Our target was a restriction endonuclease from Actinomycetes, with this sequence: MPQDTVPVSASAGQSPADIETMRAVVRIVLAEDSLPPGMGEVETLLAQMRGHMQLLIPDIEQAAERLPHDDVPRYCALACVGEARAKLSANASRAVDLEYAGKLARSLRALCDHYENLGGPAQ

The starting design was a minibinder of 84 residues: SSEEIEEEYEYLLQNGKGDIKLLSEEIELIEDPESMKELLKQAKKPTKSAIKKVKDFIEKHENTEELEEILKELEEFLEELKAR

Modelled complex:
């Protein structure tokens, strides 16, 4: 499934987040059921994870903003978004770095968890 | 009313442990020292608020043994936040 928005609907012009595709990338990077990715793959996986994170962050923020200001799920989701943004603003021209890819994957996994916990698509 | 008291009891039980779990998971995720310092600062307020609500309920009602256990967990968590 490409990460591009599907042009078939203007009012729902964005595809709903495909959490299972995002989790599949996380599993590859963290080598949960496989050998670690080769260094040539890491650059592609980094680009995919960055795109997934950029897609999820606004939806999570919108959903979290509907929660009470002193709500712990709200605070944790927004803290996760802040950490993810900090990682995304890191120098994207870094050399291929499996350790950094692992850090991004853990942040993306947490974003997927918050997305599902807050009820999925933003309204 | 008795129904309102039971609802508050269940709310306090469910949210006391859930909040600790969510905050603990977020602490494990954050690697940046300044972000960690901010998380710890921001986590203390809702933890203290939960402690106060649970203590207030225990003082007013009977048969609150499960909440007394939650209170102990919240107080231990607050001390952990302070120690980090």
């Amino acid at each position: 499934m490409p990460q591009d928005t599907v042009p078939v609907s203007a009012s729902a012009g964005q595809s709903p987040a495909d959490i299972e595709t995002m989790r599949a990338v996380v599993r590859i990077v963290l080598a949960e059921d496989s050998l670690p990715p080769g260094m040539g793959e890491v650059e592609t996986l980094l680009a995919q994870m960055r795109g997934h994170m950029q897609l999820l962050i606004p939806d999570i923020e919108q959903a979290a903003e509907r929660l009470p200001h002193d709500d712990v799920p709200r605070y944790c989701a927004l803290a996760c978004v802040g950490e993810a943004r900090a990682k995304l603003s890191a120098n994207a021209s870094r050399a291929v770095d499996l350790e950094y890819a692992g850090k991004l994957a853990r942040s993306l996994r947490a974003l997927c968890d918050h997305y599902e916990n807050l009820g999925g698509p933003a309204q | 009313s008795s129904e309102e008291i039971e609802e508050e009891y269940e709310y306090l039980l469910q949210n006391g442990k859930g909040d600790i779990k969510l905050l603990s998971e977020e602490i494990e995720l954050i690697e940046d020292p300044e972000s960690m310092k901010e998380l710890l600062k921001q986590a203390k307020k809702p933890t203290k608020s939960a402690i106060k609500k649970v203590k207030d309920f225990i003082e007013k009602h009977e048969n609150t043994e499960e909440l007394e256990e939650i209170l102990k967990e919240l107080e231990e968590f607050l001390e952990e936040l302070k120690a980090r």

The site was a largely helical surface of the target. At one end, V72, P73, Y75 and C76 formed a mostly nonpolar patch beside the loop residue D70. From there the surface ran past A79 and C80 to a charged region around E83, K103 and R106.

The binder laid its first helix along this surface: D19 against the target's V72, L22 against P73, L23 across V72, Y75 and C76, E26 over A79 and C80, and L29 against R106. In the binder's next loop, I30 met the target's E83, and E31 formed salt bridges with K103 and R106. From its second helix, L39 and Q42 rested on the target's Y75, and P46 on V72. Everything here, structures and binding effects alike, was computed with a model rather than measured.

Trial 1 was L22M, in the binder's first helix, and the model found it about as likely to bind as the start. The leucine had touched the target's P73, and the longer, more flexible methionine also reached C76 and N117. That extra reach brought no clear benefit, so the start remained the running best.

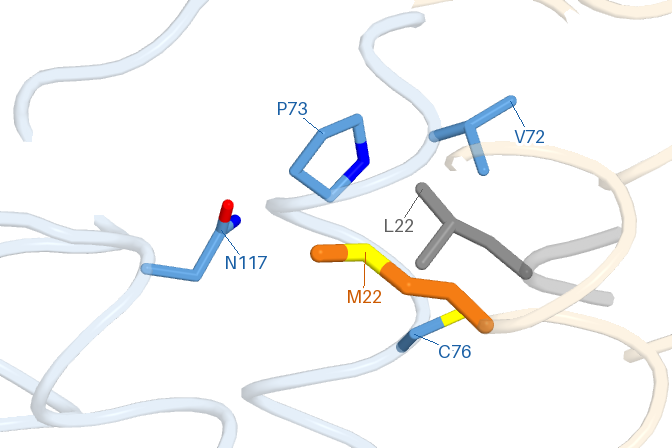
L22M beside the target's V72, P73, C76 and N117, with the old side chain in gray, the new one in orange and the target's residues in blue. Throughout, dashed lines are the polar contacts of just the one model drawn; the text goes by what most predictions agree on, which may be fewer bonds.

In trial 2, E26K made the design far less likely to bind, by the model. The glutamate had lain against the target's A79 and C80 and made a hydrogen bond to the backbone of C80. With lysine, the binder could not be placed reliably. Reversing the charge in the middle of the interface, toward the target's basic residues, may have been the trouble.

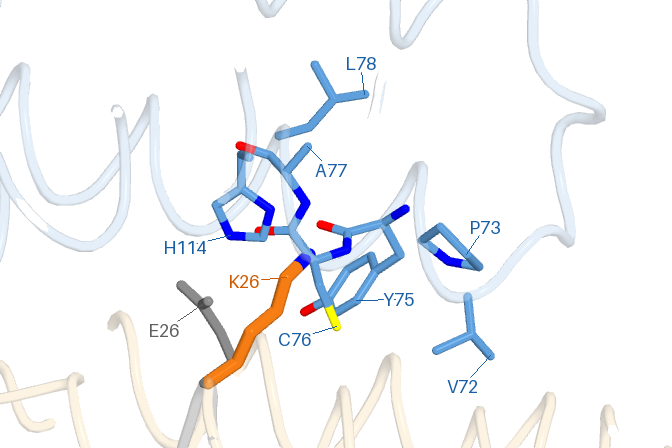
E26K, with the variant laid onto the earlier design's pose, near the target's Y75, C76, A77 and H114.

Trial 3 combined D19F, E31H and Q42W, and the prediction was a design less likely to bind. The old residues had met the target at V72, at K103 and R106, and at Y75, respectively, but the variant had no dependable pose to compare with that. A mostly neutral histidine would be a poor substitute in the salt bridges of E31, though either new aromatic ring could also have been responsible.

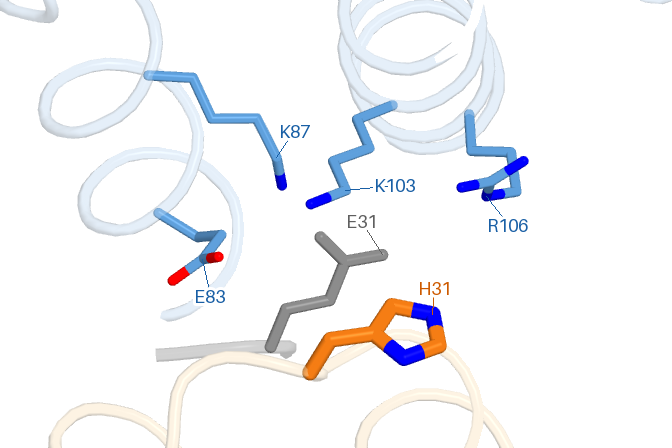
E31H, with the variant laid onto the earlier design's pose, near the target's E83, K87, K103 and R106.

Trial 4 combined D19W, Q42A and P46F, and the model judged the result more likely to bind. Tryptophan kept position 19 against the target's V72, and alanine kept position 42 against Y75. Where proline had touched only V72, F46 spread across the target's D70, V72 and Y75. Elsewhere, the binder's E26 gained a hydrogen bond to H114, while its E31 came near the like-charged E83.

A phenyl ring can cover more of a nonpolar patch than proline, and phenylalanine generally fits a helix better. That is a plausible explanation, but this trial could not divide the credit. All three changes went into the new running best.

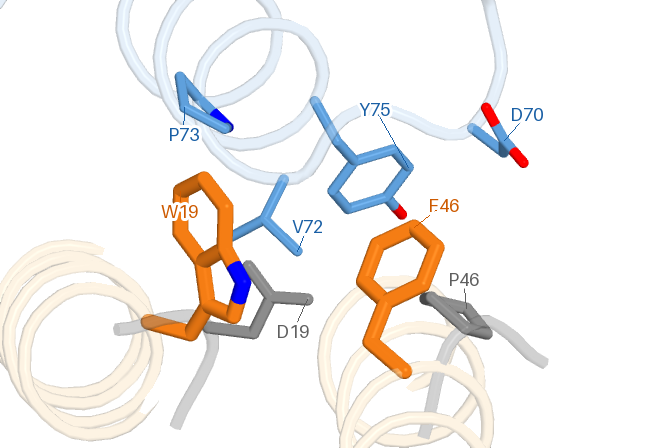
P46F and D19W with the target's D70, V72, P73 and Y75.

With L23K, in trial 5, binding became far less likely in the model. In the running best, this first-helix leucine had sat against the target's V72 and C76, and without it no convincing arrangement of the two proteins emerged. Presumably a charged group was costly here, since it would have to shed water to lie on a nonpolar surface.

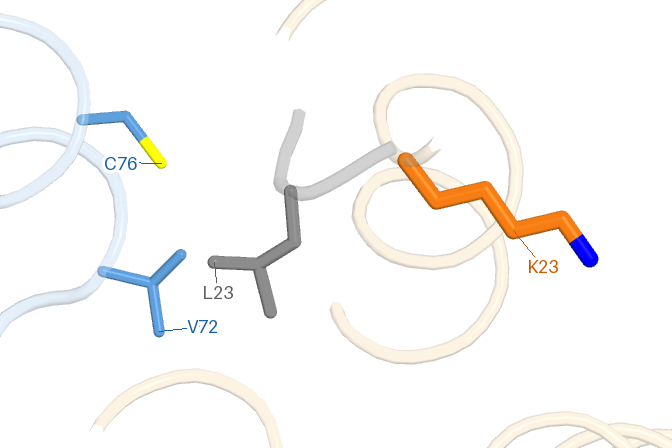
L23K, with the variant laid onto the earlier design's pose, beside the target's V72 and C76.

Trial 6 brought E26D, L29Y and F46Y together, and the model rated the design less likely to bind. The binder's E26 had touched C76 and C80 and hydrogen-bonded to H114, its L29 had nestled among C80, R106, S107 and A110, and its F46 had covered the patch around V72. The new geometry was uncertain. A shorter acid, a bulkier residue at 29 and an added hydroxyl at 46 could each have disturbed the fit.

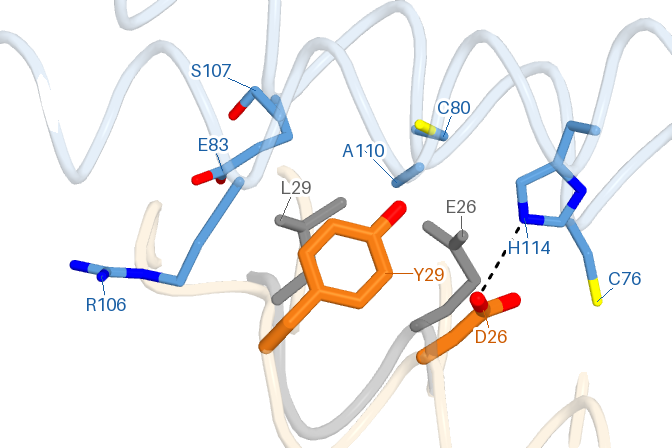
L29Y and E26D among the target's C76, C80, R106, S107, A110 and H114.

Trial 7, E26Y alone, left the design far less likely to bind, according to the model. In place of the glutamate's contacts with the target's C76, C80 and H114, there was no trustworthy pose. Tyrosine is uncharged, so charge reversal could not explain this one. More probably, a broad, rigid ring did not fit the space.

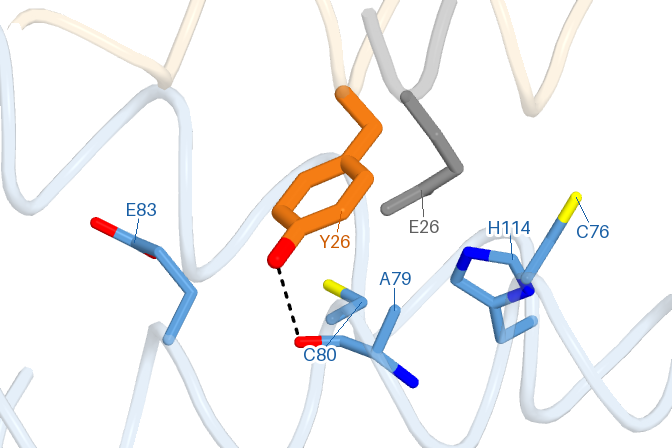
E26Y with the target's C76, A79, C80, E83 and H114.

In trial 8, A42Q restored the starting glutamine in the second helix, and the design was predicted to be more likely to bind. Both residues touched the target's Y75, but glutamine is long enough to lie along more of the ring, which may explain the preference. The binder's L22 also picked up a contact with C76. This became the running best, and it showed that a successful group of changes can include one that is better undone.

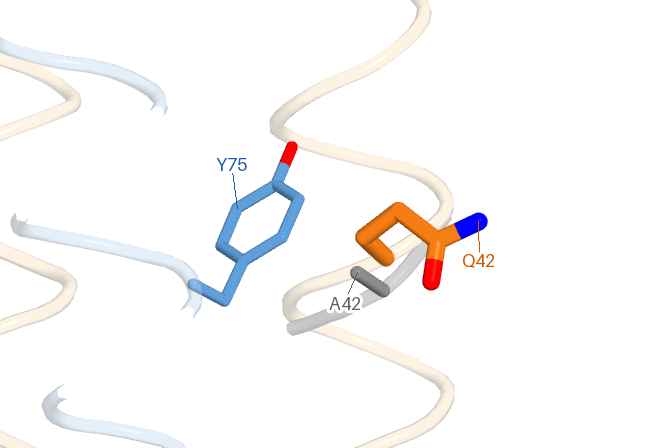
A42Q beside the target's Y75.

Trial 9 was E38W, also in the second helix, and by the model it made binding more likely. The glutamate had only grazed the target's Y75, whereas tryptophan lay against Y75, L78 and A79, probably burying more nonpolar surface. The binder's loop gained contacts too: I30 reached A79, and D32 touched A86 and made a backbone hydrogen bond to E83. Meanwhile, the binder's L22 came away from P73 and C76, and its L29 from C80. W38 was carried forward in the running best.

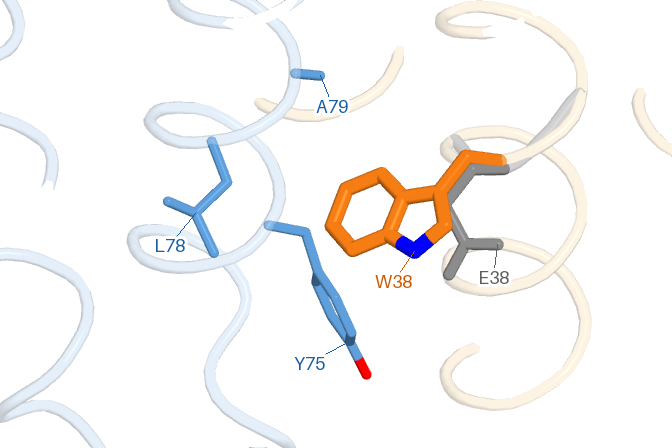
E38W, with the old binder laid onto the new pose, beside the target's Y75, L78 and A79.

Trial 10 made the loop change D32S, which the model considered far less likely to bind. Serine kept the backbone hydrogen bond to the target's E83 but lost the aspartate's contact with A86. Farther away, the binder's W38 lost L78 and its L39 lost Y75. The aspartate side chain may have helped hold the loop and the following helix in position.

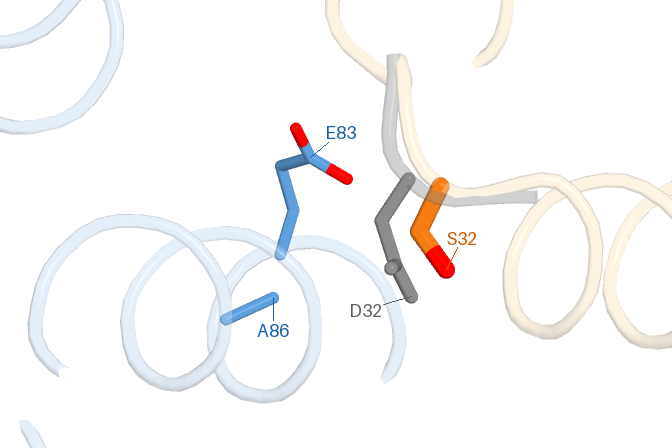
D32S with the target's E83 and A86.

In trial 11, D32I gave a design far less likely to bind than the running best, again by the model. Isoleucine preserved the backbone hydrogen bond and leaned on the target's E83, and the binder's E26 gained A79. Yet the contact with A86 disappeared, as did that between the binder's W38 and L78. Neither a small polar residue nor a branched nonpolar one could replace aspartate here, suggesting that its charge or shape mattered.

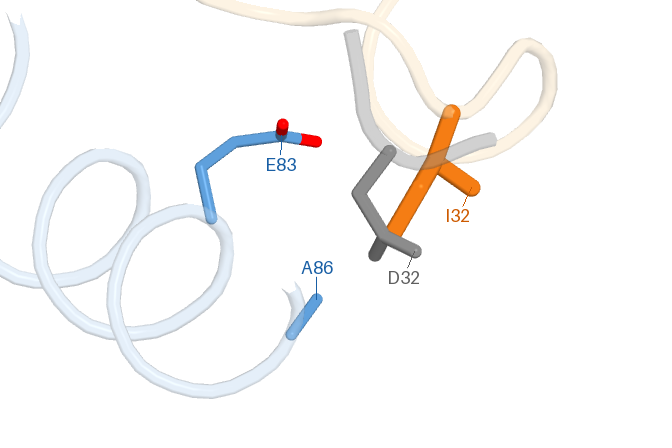
D32I with the target's E83 and A86.

Trial 12 was I30N, in the same loop, and predicted binding became far less likely. Isoleucine had rested on the target's A79 and E83, while the asparagine variant could not be positioned with any certainty. The two residues are similar in size, so the likely cost was exchanging a hydrocarbon surface for an amide that needs hydrogen-bond partners.

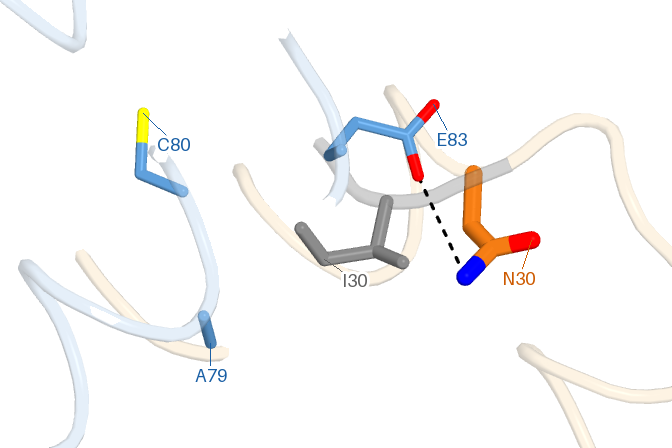
I30N with the target's A79, C80 and E83.

Trial 13 joined N15K to two reversions, W19D and W38E, and the design came out of the model more likely to bind. Position 15, in the first helix, had no consistent contact with the target before or after. D19 touched the target's V72, as tryptophan had, while E38 gave up L78 and A79 and merely brushed Y75. The binder's L22 left V72 and regained P73 and C76, and its L29 regained C80. In its loop, I30 lost A79 and D32 lost the backbone hydrogen bond to E83.

These exchanges do not clearly explain the gain, especially as W38 had helped when introduced alone. No single change could be credited, and all three passed into the running best.

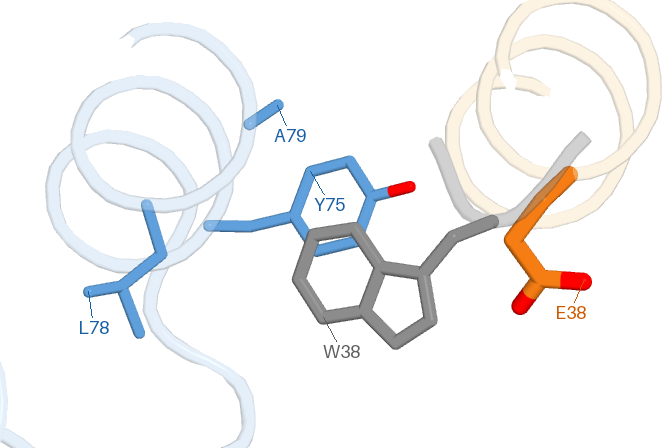
W38E beside the target's Y75, L78 and A79.

Trial 14, K55E, left the modelled likelihood of binding about where it was. Neither residue at this second-helix position kept up any contact with the target, which is probably why even a charge reversal mattered so little. The change was not kept.

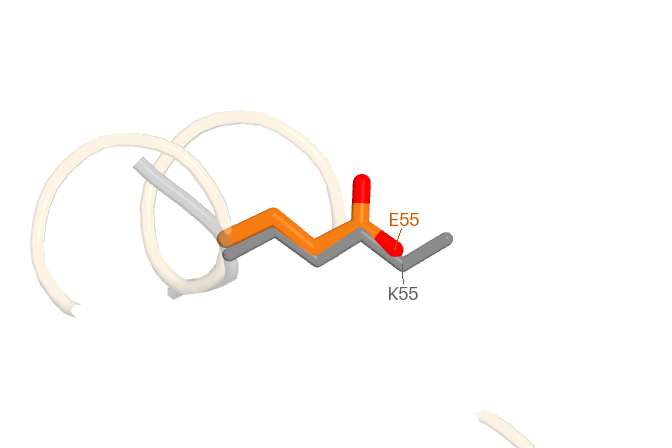
K55E, with no target residue close enough to be drawn.

Trial 15 applied L23K to the newer running best, and the model found it less likely to bind. Leucine had again covered the target's V72 and C76, but lysine found no lasting partner, and the binder shifted. Its E26 and L29 both lost C80, and its D19 came near the like-charged D71. A new hydrogen bond from the binder's K15 to the backbone of D70, and a contact from its I27 to N117, did not compensate. In both backgrounds, then, this spot appeared to need a nonpolar residue.

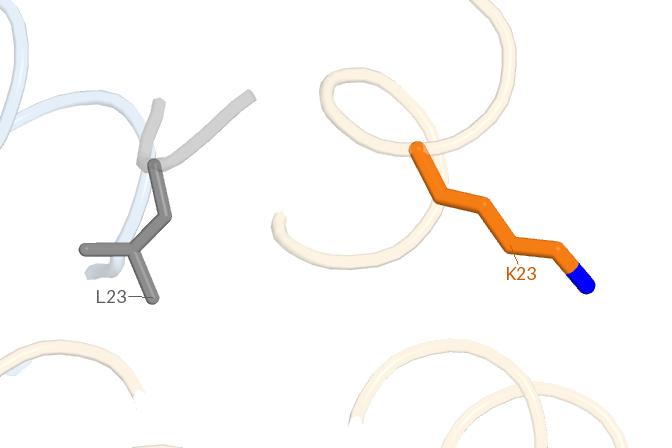
L23K, with the old binder laid onto the new pose and no target residue close enough to be drawn.

In trial 16, Q42L made binding less likely, by the model. Leucine still touched the target's Y75, as glutamine had. The binder's K15 gained a salt bridge with D71 and its L22 gained V72, but its E26 lost its packing against C80. Glutamine had now been preferred to both alanine and leucine, perhaps because a polar tip suits the edge of this patch, though the contacts did not establish that.

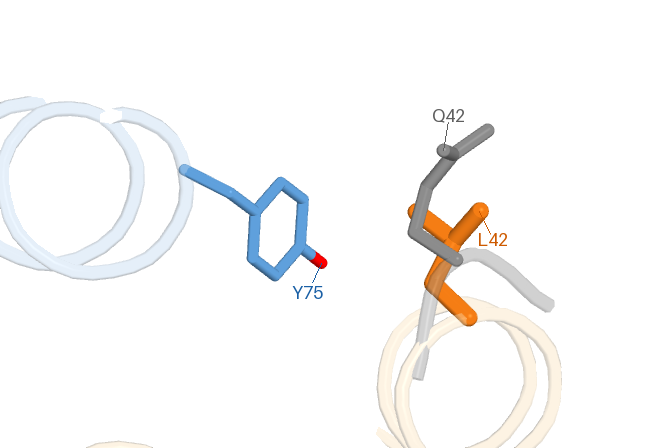
Q42L beside the target's Y75.

Trial 17 was E38K, and the model saw little difference in how likely the design was to bind. Lysine, like glutamate, only skimmed the target's Y75. With so little contact, the sign of the charge seemed unimportant, and E38 stayed.

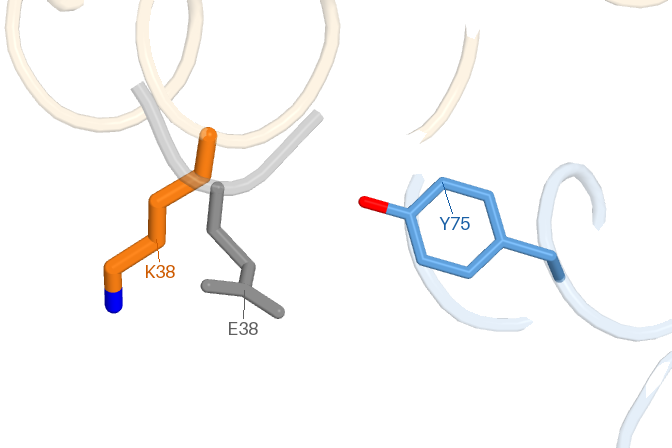
E38K beside the target's Y75.

Trial 18, E26M, was predicted to be about as likely to bind as the running best. Methionine gave up the hydrogen bond to the backbone of the target's C80 but lay across C76, A79 and C80. The binder's L22 gained V72, and its L29 exchanged C80 for E83. Added nonpolar contact may have offset the lost bond, so an acid was apparently not essential here. The running best stood.

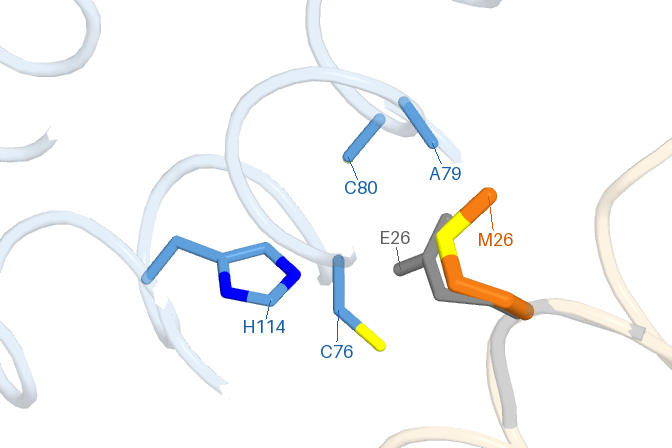
E26M with the target's C76, A79, C80 and H114.

The best design overall was therefore the one from trial 13: SSEEIEEEYEYLLQKGKGDIKLLSEEIELIEDPESMKELLKQAKKFTKSAIKKVKDFIEKHENTEELEEILKELEEFLEELKAR

By the model, it was far more likely to bind than the start, and its interface was predicted with confidence. It differed from the start only by N15K and P46F. Because F46 lay on the target and K15 had no consistent contact, the phenylalanine is the more natural explanation, although neither change was tested alone.

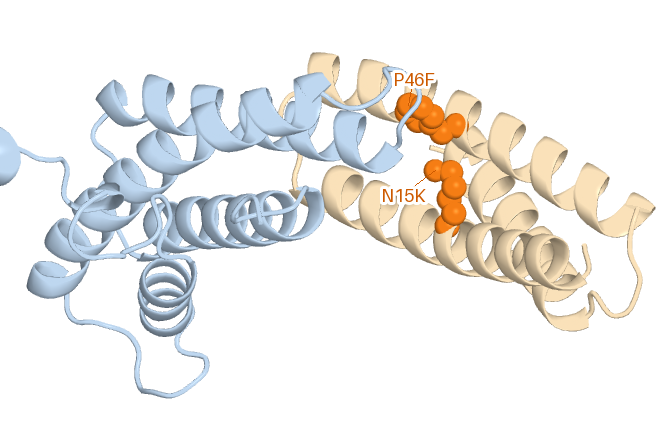
The whole final complex, with the target in pale blue, the binder in pale orange and the side chains that differ from the start as orange spheres.

So what did this target want from a binder? The predictions favored nonpolar cover for the patch from V72 to C76, supplied by the binder's L22, L23 and L39 and a phenylalanine at 46. Beside the target's Y75, they preferred glutamine at binder position 42 to alanine or leucine. Over C80, they favored a slender, flexible side chain without positive charge at position 26, either glutamate or methionine. Toward the charged end, they favored a nonpolar residue at 30, and the best design also kept L29 and the salt bridge from E31 to the target's K103, though neither binder residue was varied alone.

The changes to avoid, by the same predictions, were lysine at 23, lysine or tyrosine at 26, asparagine at 30 and, at least alongside W38, serine or isoleucine in place of D32. Charge could be reversed with little effect at 38 and 55, on the rim of the interface or outside it.